Target, a flavin reductase-like domain-containing protein from Streptomycetaceae: MTGTDTQLFRQVAGRFATGVTVVTTRAADGPFGMTANSFATVSLDPRLVLVCIGERARIREHLLDTGSFAVTVLSSGQQATARRFADPSRPSGTAAFADDAWAPGPVTGNPVLLDGAGWFDCAVRDIHPAGDHSIVVGEVRALSLLPAEQPLIFAGGGFLPAPRPTLEVPA

Starting design, a 66-residue minibinder: MSEEEEKEALKQRYLEVINKYWKKVEKNPDDEKAFRILKAALKFLAIEGSDPESQKFARERLKELQ

A model of the two together, with the target as the first chain:
């Protein structure tokens, strides 16, 4: 794929609005987190989610080592949090979370961010190679809603105000 | 680390968050972000707390925030 094809791919993909998450794990050298908008719910029974992780992303080795992760759905007020965890230059370990109200998830101990909209505490169920990424399927061991109800929205390469829902999402 | 030690460490982390954000709310009652974080931590301790005393503490504090 040429550079022009890659740019078009990203432009088309950006037309699909998503929420934003921070995927976290506890590694031997401390906690680690990475911003992701490639999150989806997969199944209700068993409760499964997925995230897509680049093969060169630092978090990939942590997921392989620990077998677990957490996902925090970011709230509309967390644009700066999203940018910080997307920065390749971000510090490692506890320093990466210095500005966050975080706590361990109740089952796996992986960090969840308490100013988000909700979180999933997950065991890694499967990892599927898919081109330059892996699809990481997680079995949800615990989850919670958080008090911040408005999610952070991403489209067109930027953050948008959360729209007010006018319809229920079908089951 | 034993299951009891892990539960105690989790409890202590939530108490640390509660103490920090309670002070923030006292200093600035209009800090909505601090209120949300405080409520989240208290709710978690009330449900997931490892002992009845911690759960009672958290439930009582949640009533004060209403």
């Amino acid at each position: 794929m040429t550079g022009t094809d890659t740019q078009l791919f990203r432009q088309v993909a950006g037309r699909f609005a998503t929420g934003v998450t921070v995927v976290t794990t506890r590694a031997a050298d401390g906690p680690f987190g990475m911003t992701a908008n490639s999150f989806a719910t997969v199944s209700l029974d068993p409760r499964l989610v997925l995230v897509c992780i680049g093969e060169r992303a630092r978090i990939r080795e942590h997921l392989l080592d620990t077998g677990s992760f957490a996902v925090t759905v970011l709230s509309s007020g967390q644009q700066a949090t999203a940018r910080r965890f997307a920065d390749p230059s971000r510090p490692s370990g506890t320093a990466a979370f210095a500005d966050d109200a975080w706590a361990p998830g109740p089952v796996t101990g992986n960090p969840v961010l308490l100013d988000g909209a909700g979180w999933f505490d997950c065991a890694v169920r499967d990892i599927h190679p898919a081109g330059d990424h892996s699809i990481v399927v997680g079995e949800v061991r615990a989850l919670s809603l958080l008090p911040a109800e408005q999610p952070l929205i991403f489209a067109g390469g930027g953050f948008l105000p959360a729209p007010r829902p006018t319809l229920e999402v079908p089951a | 680390m034993s299951e009891e030690e892990e539960k105690e460490a989790l409890k202590q982390r939530y108490l640390e968050v509660i103490n920090k954000y309670w002070k923030k709310v006292e200093k600035n009652p209009d800090d909505e972000k601090a209120f949300r974080i405080l409520k989240a931590a208290l709710k978690f301790l009330a449900i997931e707390g490892s002992d009845p005393e911690s759960q009672k503490f958290a439930r009582e504090r949640l009533k004060e925030l209403q």

The site was a patch of strands and loops made up of target residues A101 to P106, L114, D115, W119 and the stretch around P147. Binder helix 1 lay along A101 to P106, presenting L10, R13, Y14 and Y21. Binder helix 2 placed K33 at target D115, R36 at P147 and A148, I37 and A40 at L114, and F44 at P106 and W119. All structures and outcomes described here were computed, and no affinity was measured. Each mutant was made from, and compared with, the parent sequence, meaning the best design up to that point.

In the R36M mutant, predicted recognition of the target was poorer than in the parent sequence. Binder R36, on helix 2, had rested against target P147 and A148, and with methionine the complex could not be modelled reliably. Methionine offers a similarly long, flexible chain without the charge, which suggested that arginine supplied more than nonpolar packing.

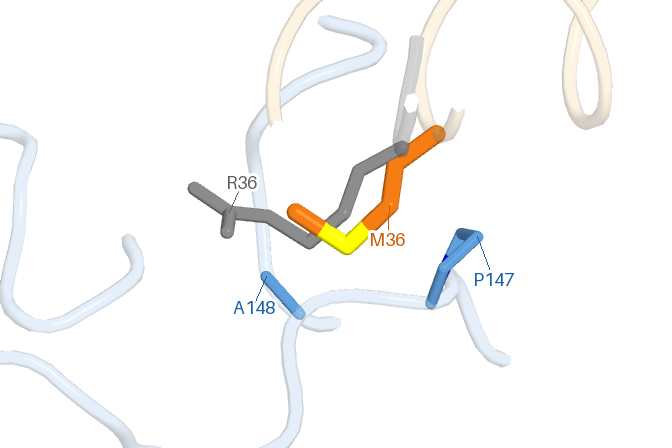
R36M beside target P147 and A148, with the old side chain in gray, the new one in orange and target residues in blue. These views use one predicted model apiece and draw its polar contacts as dashes; a bond that most other predictions lack is treated as absent in the text.

In the R13I mutant, the modelled interaction with the target was greatly weakened. On helix 1, binder R13 had hydrogen-bonded to the backbone of target W102 and lain across W102, A103 and P104. The mutant had no dependable placement on the target. A short, branched, nonpolar side chain probably suited this position poorly.

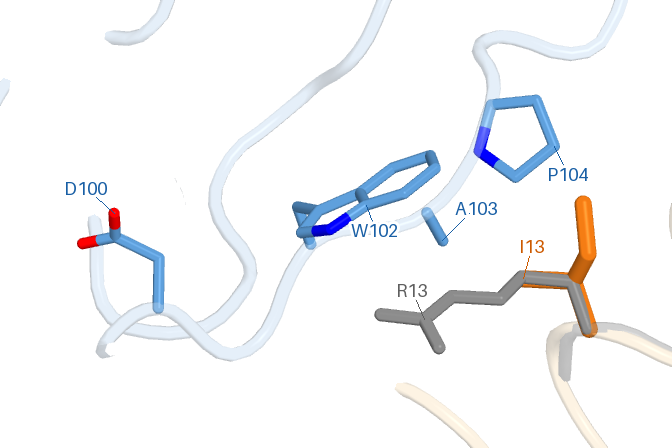
R13I, laid onto the earlier design's pose, with target D100, W102, A103 and P104.

The Y21M substitution seemed to hurt predicted binding. Binder Y21, further along helix 1, had covered target A101, and the way the mutant docked was left uncertain. Alanine presents only a small surface, and a broad, rigid ring may have covered it better than a flexible methionine could.

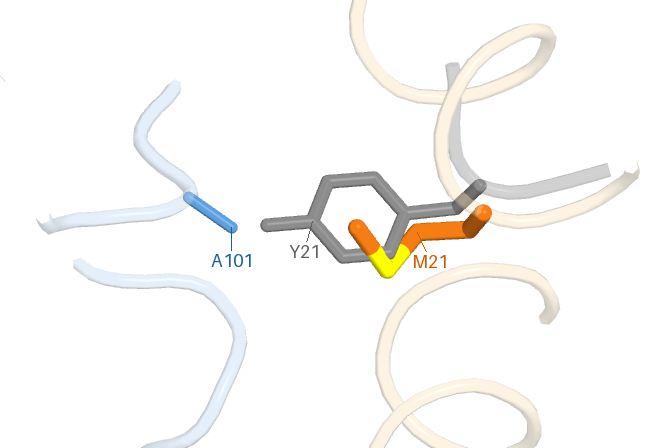
Y21M with target A101.

If tested, R36E would be expected to come out behind the parent sequence. It replaced the binder arginine at target P147 and A148 with a shorter side chain of opposite charge, and no trustworthy complex emerged. Together with the methionine result, this pointed to a role for positive charge at position 36, plausibly because the site included the acidic target residue D115.

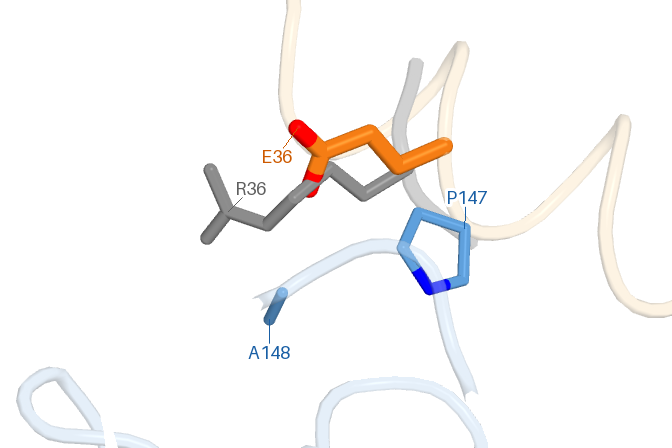
R36E with target P147 and A148.

For R13Q, computed binding stayed about where it was, and the substitution was not kept. Binder Q13 still leaned on target P104 but gave up the contacts with W102 and A103, including the backbone hydrogen bond. Elsewhere, binder E48 came against target P106. The hydrogen bond therefore looked dispensable, and isoleucine had more likely suffered from its shape or lack of polarity.

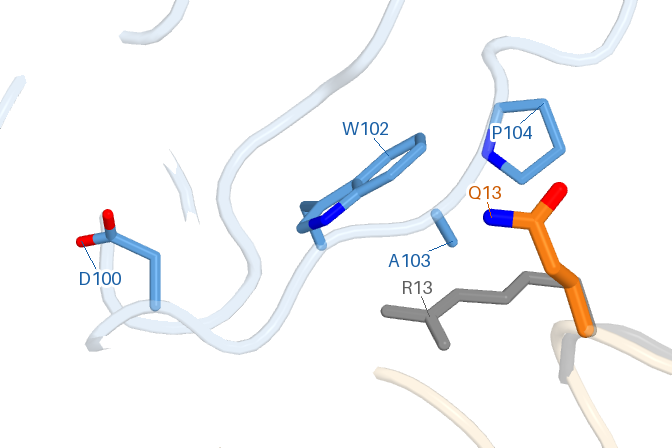
R13Q with target D100, W102, A103 and P104.

With K33N in place, the binder was predicted to underperform the parent sequence by a wide margin. Binder K33, on helix 2, had lain against target D115 and formed a salt bridge with it. Asparagine is neutral and much shorter, so it probably supplied neither the reach nor the attraction, although the mutant's structure was too uncertain to confirm this.

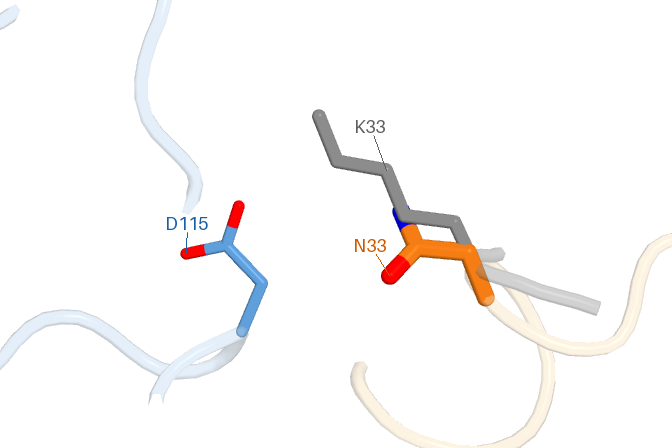
K33N with target D115.

In the F44L mutant, predicted recognition of the target was greatly improved, and this became the parent sequence. Binder L44, on helix 2, met target P106 and W119 just as phenylalanine had. The new contacts lay elsewhere on the helix, where binder K39 reached target P147 and binder E48 reached target P106. The smaller leucine may have let the helix settle more closely while still covering the hydrophobic surface.

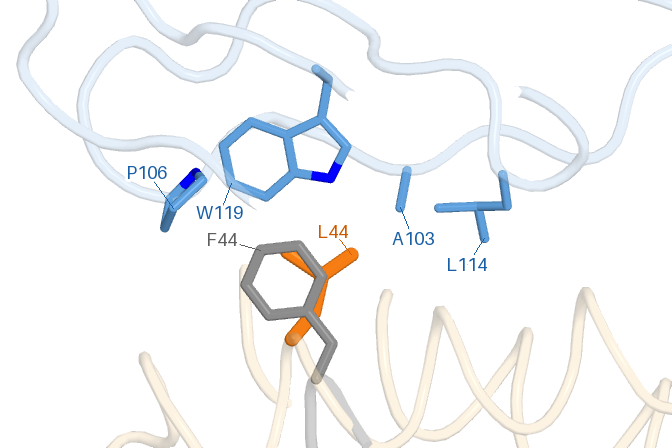
F44L among target A103, P106, L114 and W119.

In the R13E mutant, the computed interaction was strengthened, and the substitution was carried forward with F44L. In the parent sequence, binder R13 by now touched only target P104. Glutamate kept that contact and added a salt bridge to target R26, a pairing unavailable to arginine, glutamine or isoleucine and the likely source of the gain. On helix 2, binder I47 moved onto target P106 and W119, while binder E48 left P106.

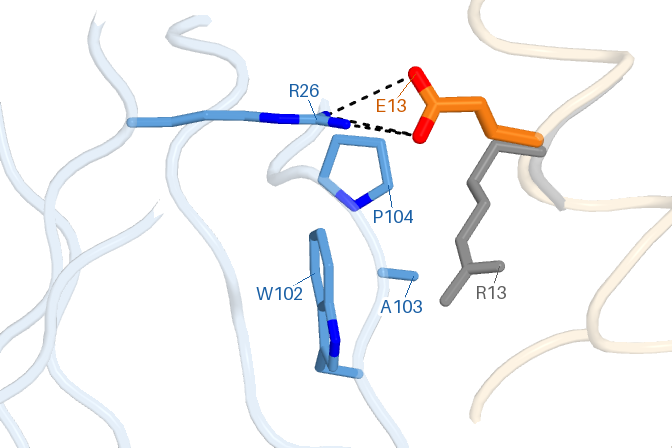
R13E with target R26, W102, A103 and P104.

The R36V substitution seemed to hurt badly in the prediction. At this stage binder R36 formed a salt bridge with target D115 as well as lying on P147 and A148, whereas valine only grazed L114, P147 and A148. Binder K33, K39 and I47 also lost their packing against target D115, P147 and P106, respectively, though binder E48 regained P106. As with methionine and glutamate, the loss suggested that this position needed length and positive charge together.

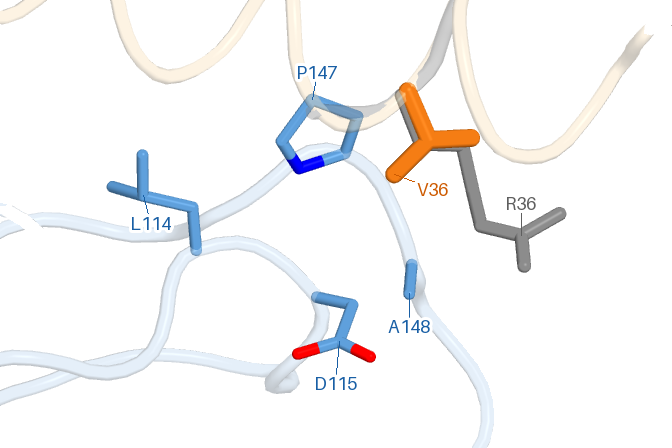
R36V with target L114, D115, P147 and A148.

In a test, R59E would be expected to finish roughly level with the parent sequence, which stayed unchanged. Binder position 59 lay on helix 3, and neither arginine nor glutamate made a lasting contact with the target. Its distance from the site probably explained why even a charge reversal mattered so little.

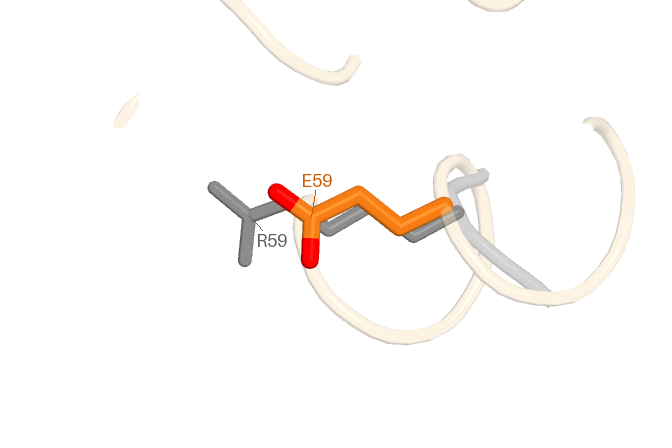
R59E, with no target residue close enough to be drawn.

For A41V, predicted binding hardly moved, and alanine was retained. Either side chain at this helix 2 position only brushed target L114, so the added methyl groups found no real packing. Binder E48 picked up target P106, while binder I37 lost target D115 and binder I47 lost target P106 and W119. These shifts had no clear net effect.

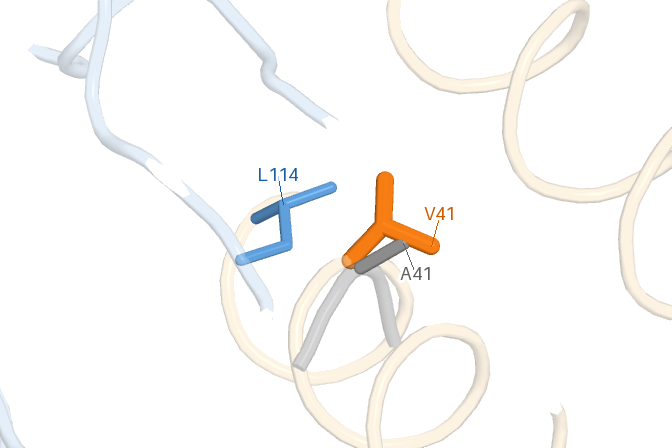
A41V with target L114.

With E48H in place, the modelled binder appeared to outbind the parent sequence, and the substitution joined F44L and R13E. Binder E48, on helix 2, had held no stable contact in that parent sequence, whereas histidine sat against target P106. Binder K43 also gained a hydrogen bond to target S144, and binder I47 withdrew from target P106 and W119. Aromatic rings often stack well on proline, which may explain why histidine did better than a glutamate that had met P106 only in some designs.

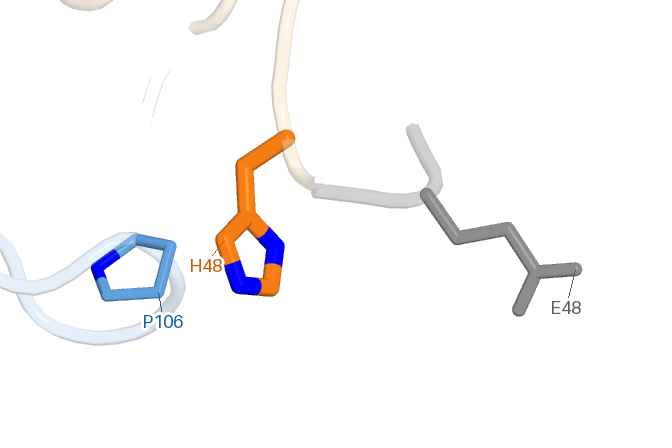
E48H with target P106, the old binder laid onto the new pose.

In the I37V mutant, computed recognition of the target was about equal to that of the parent sequence, so isoleucine stayed. Binder I37, on helix 2, had spanned target A101, L114 and D115. Valine, one carbon smaller, held on to A101 and L114 but no longer reached D115. The nonpolar contacts thus seemed to be the useful part, and either branched side chain could provide them.

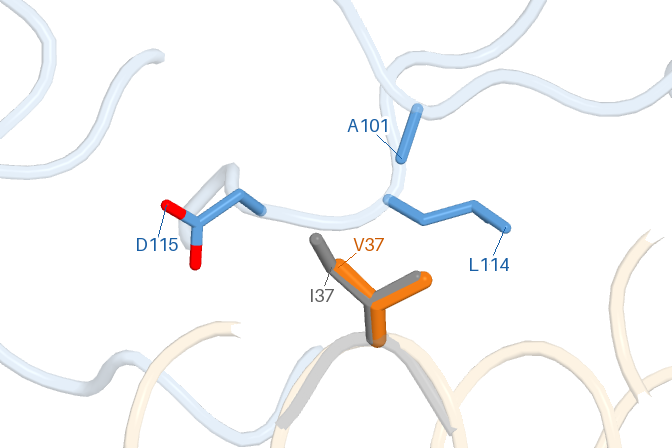
I37V with target A101, L114 and D115.

In the Y14N mutant, the predicted interaction was weakened. Binder Y14, on helix 1, had lain over target A103 and P104 and hydrogen-bonded to the P104 backbone, while asparagine scarcely reached A103. Binder L10 gained target G109 and binder H48 gained target W119, but the bond from binder K43 to target S144 disappeared. Asparagine can donate a hydrogen bond, yet it was apparently too short to deliver one here or to replace the ring's surface.

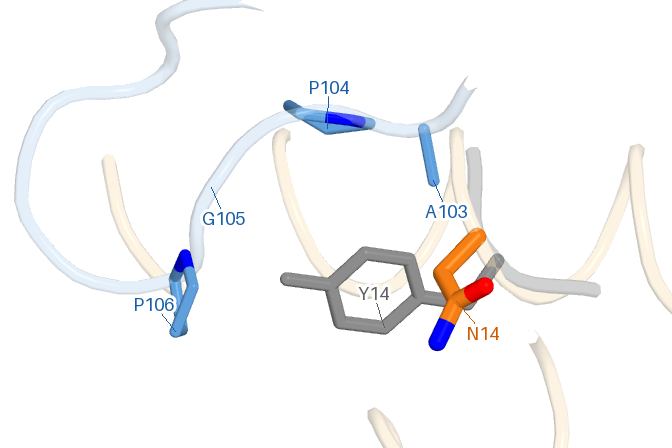
Y14N with target A103, P104, G105 and P106.

The L44Y substitution seemed to do severe harm to modelled binding. Binder L44 had rested on target W119 in the parent sequence, and tyrosine lay against P106 instead. Binder A40 gained target P147, while binder K43 lost its hydrogen bond to target S144. Since phenylalanine had also fared much worse than leucine, a bulky aromatic ring probably fitted this space poorly.

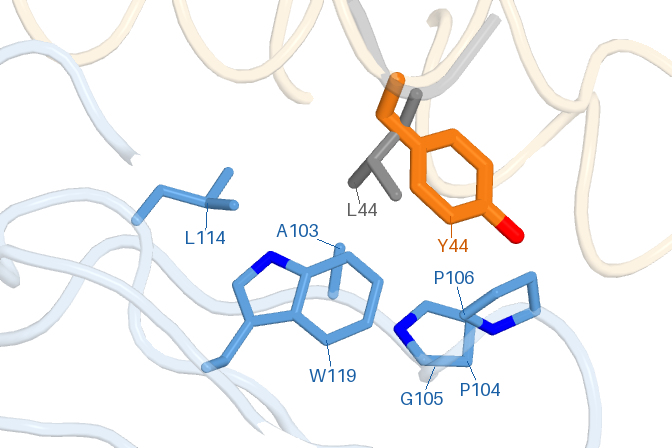
L44Y among target A103, P104, G105, P106, L114 and W119.

If tested, H48I would be expected to fall behind the parent sequence. Isoleucine made only glancing contact with target P106, where the binder's histidine had packed. Binder L44 and I47 moved onto P106, and I47 also met target W119, but binder I37 lost target D115 and binder K43 lost its bond to target S144. Hydrophobicity alone did not appear sufficient at position 48, consistent with a preference for a flat ring against the proline.

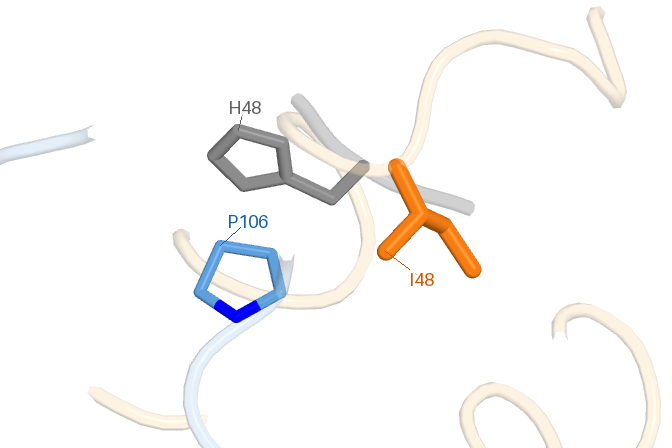
H48I with target P106.

For A41W, predicted binding went down sharply. Binder A41 had only skimmed target L114, and with tryptophan no credible bound arrangement was found. Valine had been tolerated here, so the likely problem was size, with the large indole leaving helix 2 too little room to seat against the target.

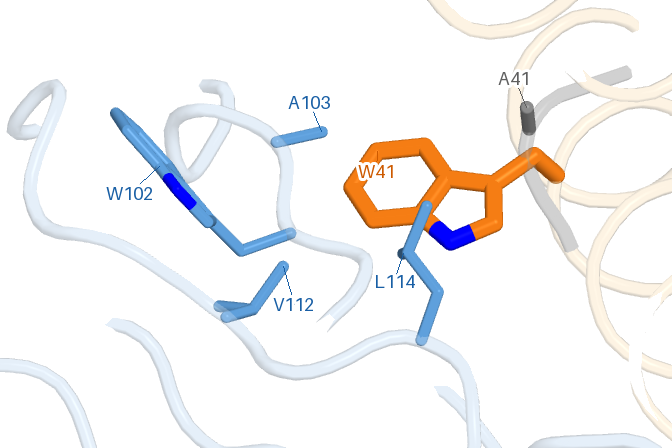
A41W, laid onto the earlier design's pose, with target W102, A103, V112 and L114.

The best design overall was R13E+F44L+E48H, which had a confidently modelled interface and was predicted to bind far better than the starting design.

Its sequence: MSEEEEKEALKQEYLEVINKYWKKVEKNPDDEKAFRILKAALKLLAIHGSDPESQKFARERLKELQ

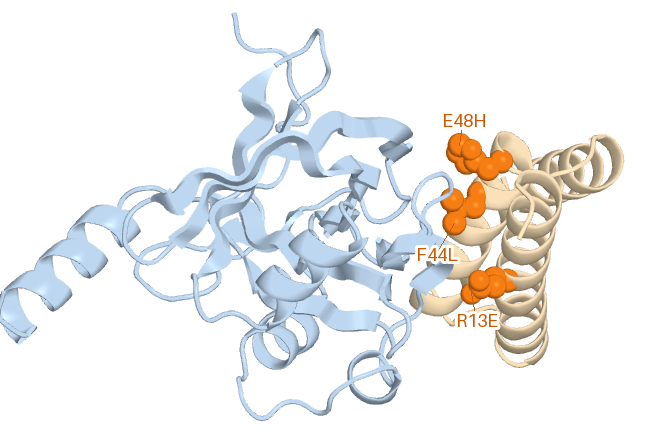
The whole final complex, with the target in pale blue, the binder in pale orange and the side chains of R13E+F44L+E48H as orange spheres.

The predictions favored a binder that covered the target's prolines and nearby hydrophobic residues with closely fitted side chains and met its charges with opposite ones. On binder helix 1, they favored glutamate at 13 to pair with target R26, tyrosine at 14 to cover target A103 and P104 and bond to the backbone, and tyrosine at 21 over target A101. Binder L10 also lay on target P104 and P106, though it was never varied.

On binder helix 2, they favored the long, positive K33 and R36 at target D115, with R36 extending across target P147 and A148. Isoleucine or valine served at binder position 37 against target A101 and L114, leucine was best at 44 against target W119, and histidine was best at 48 against target P106. Binder A40 touched target L114, and binder K43 hydrogen-bonded to target S144 and the L145 backbone, but neither was tested by substitution. Binder position 59 tolerated either charge. The changes to avoid in the binder, by these predictions, were loss of the long basic side chains at 33 or 36, isoleucine at 13 or 48, smaller nonaromatic replacements for the tyrosines at 14 and 21, and bulky aromatic rings at 41 or 44.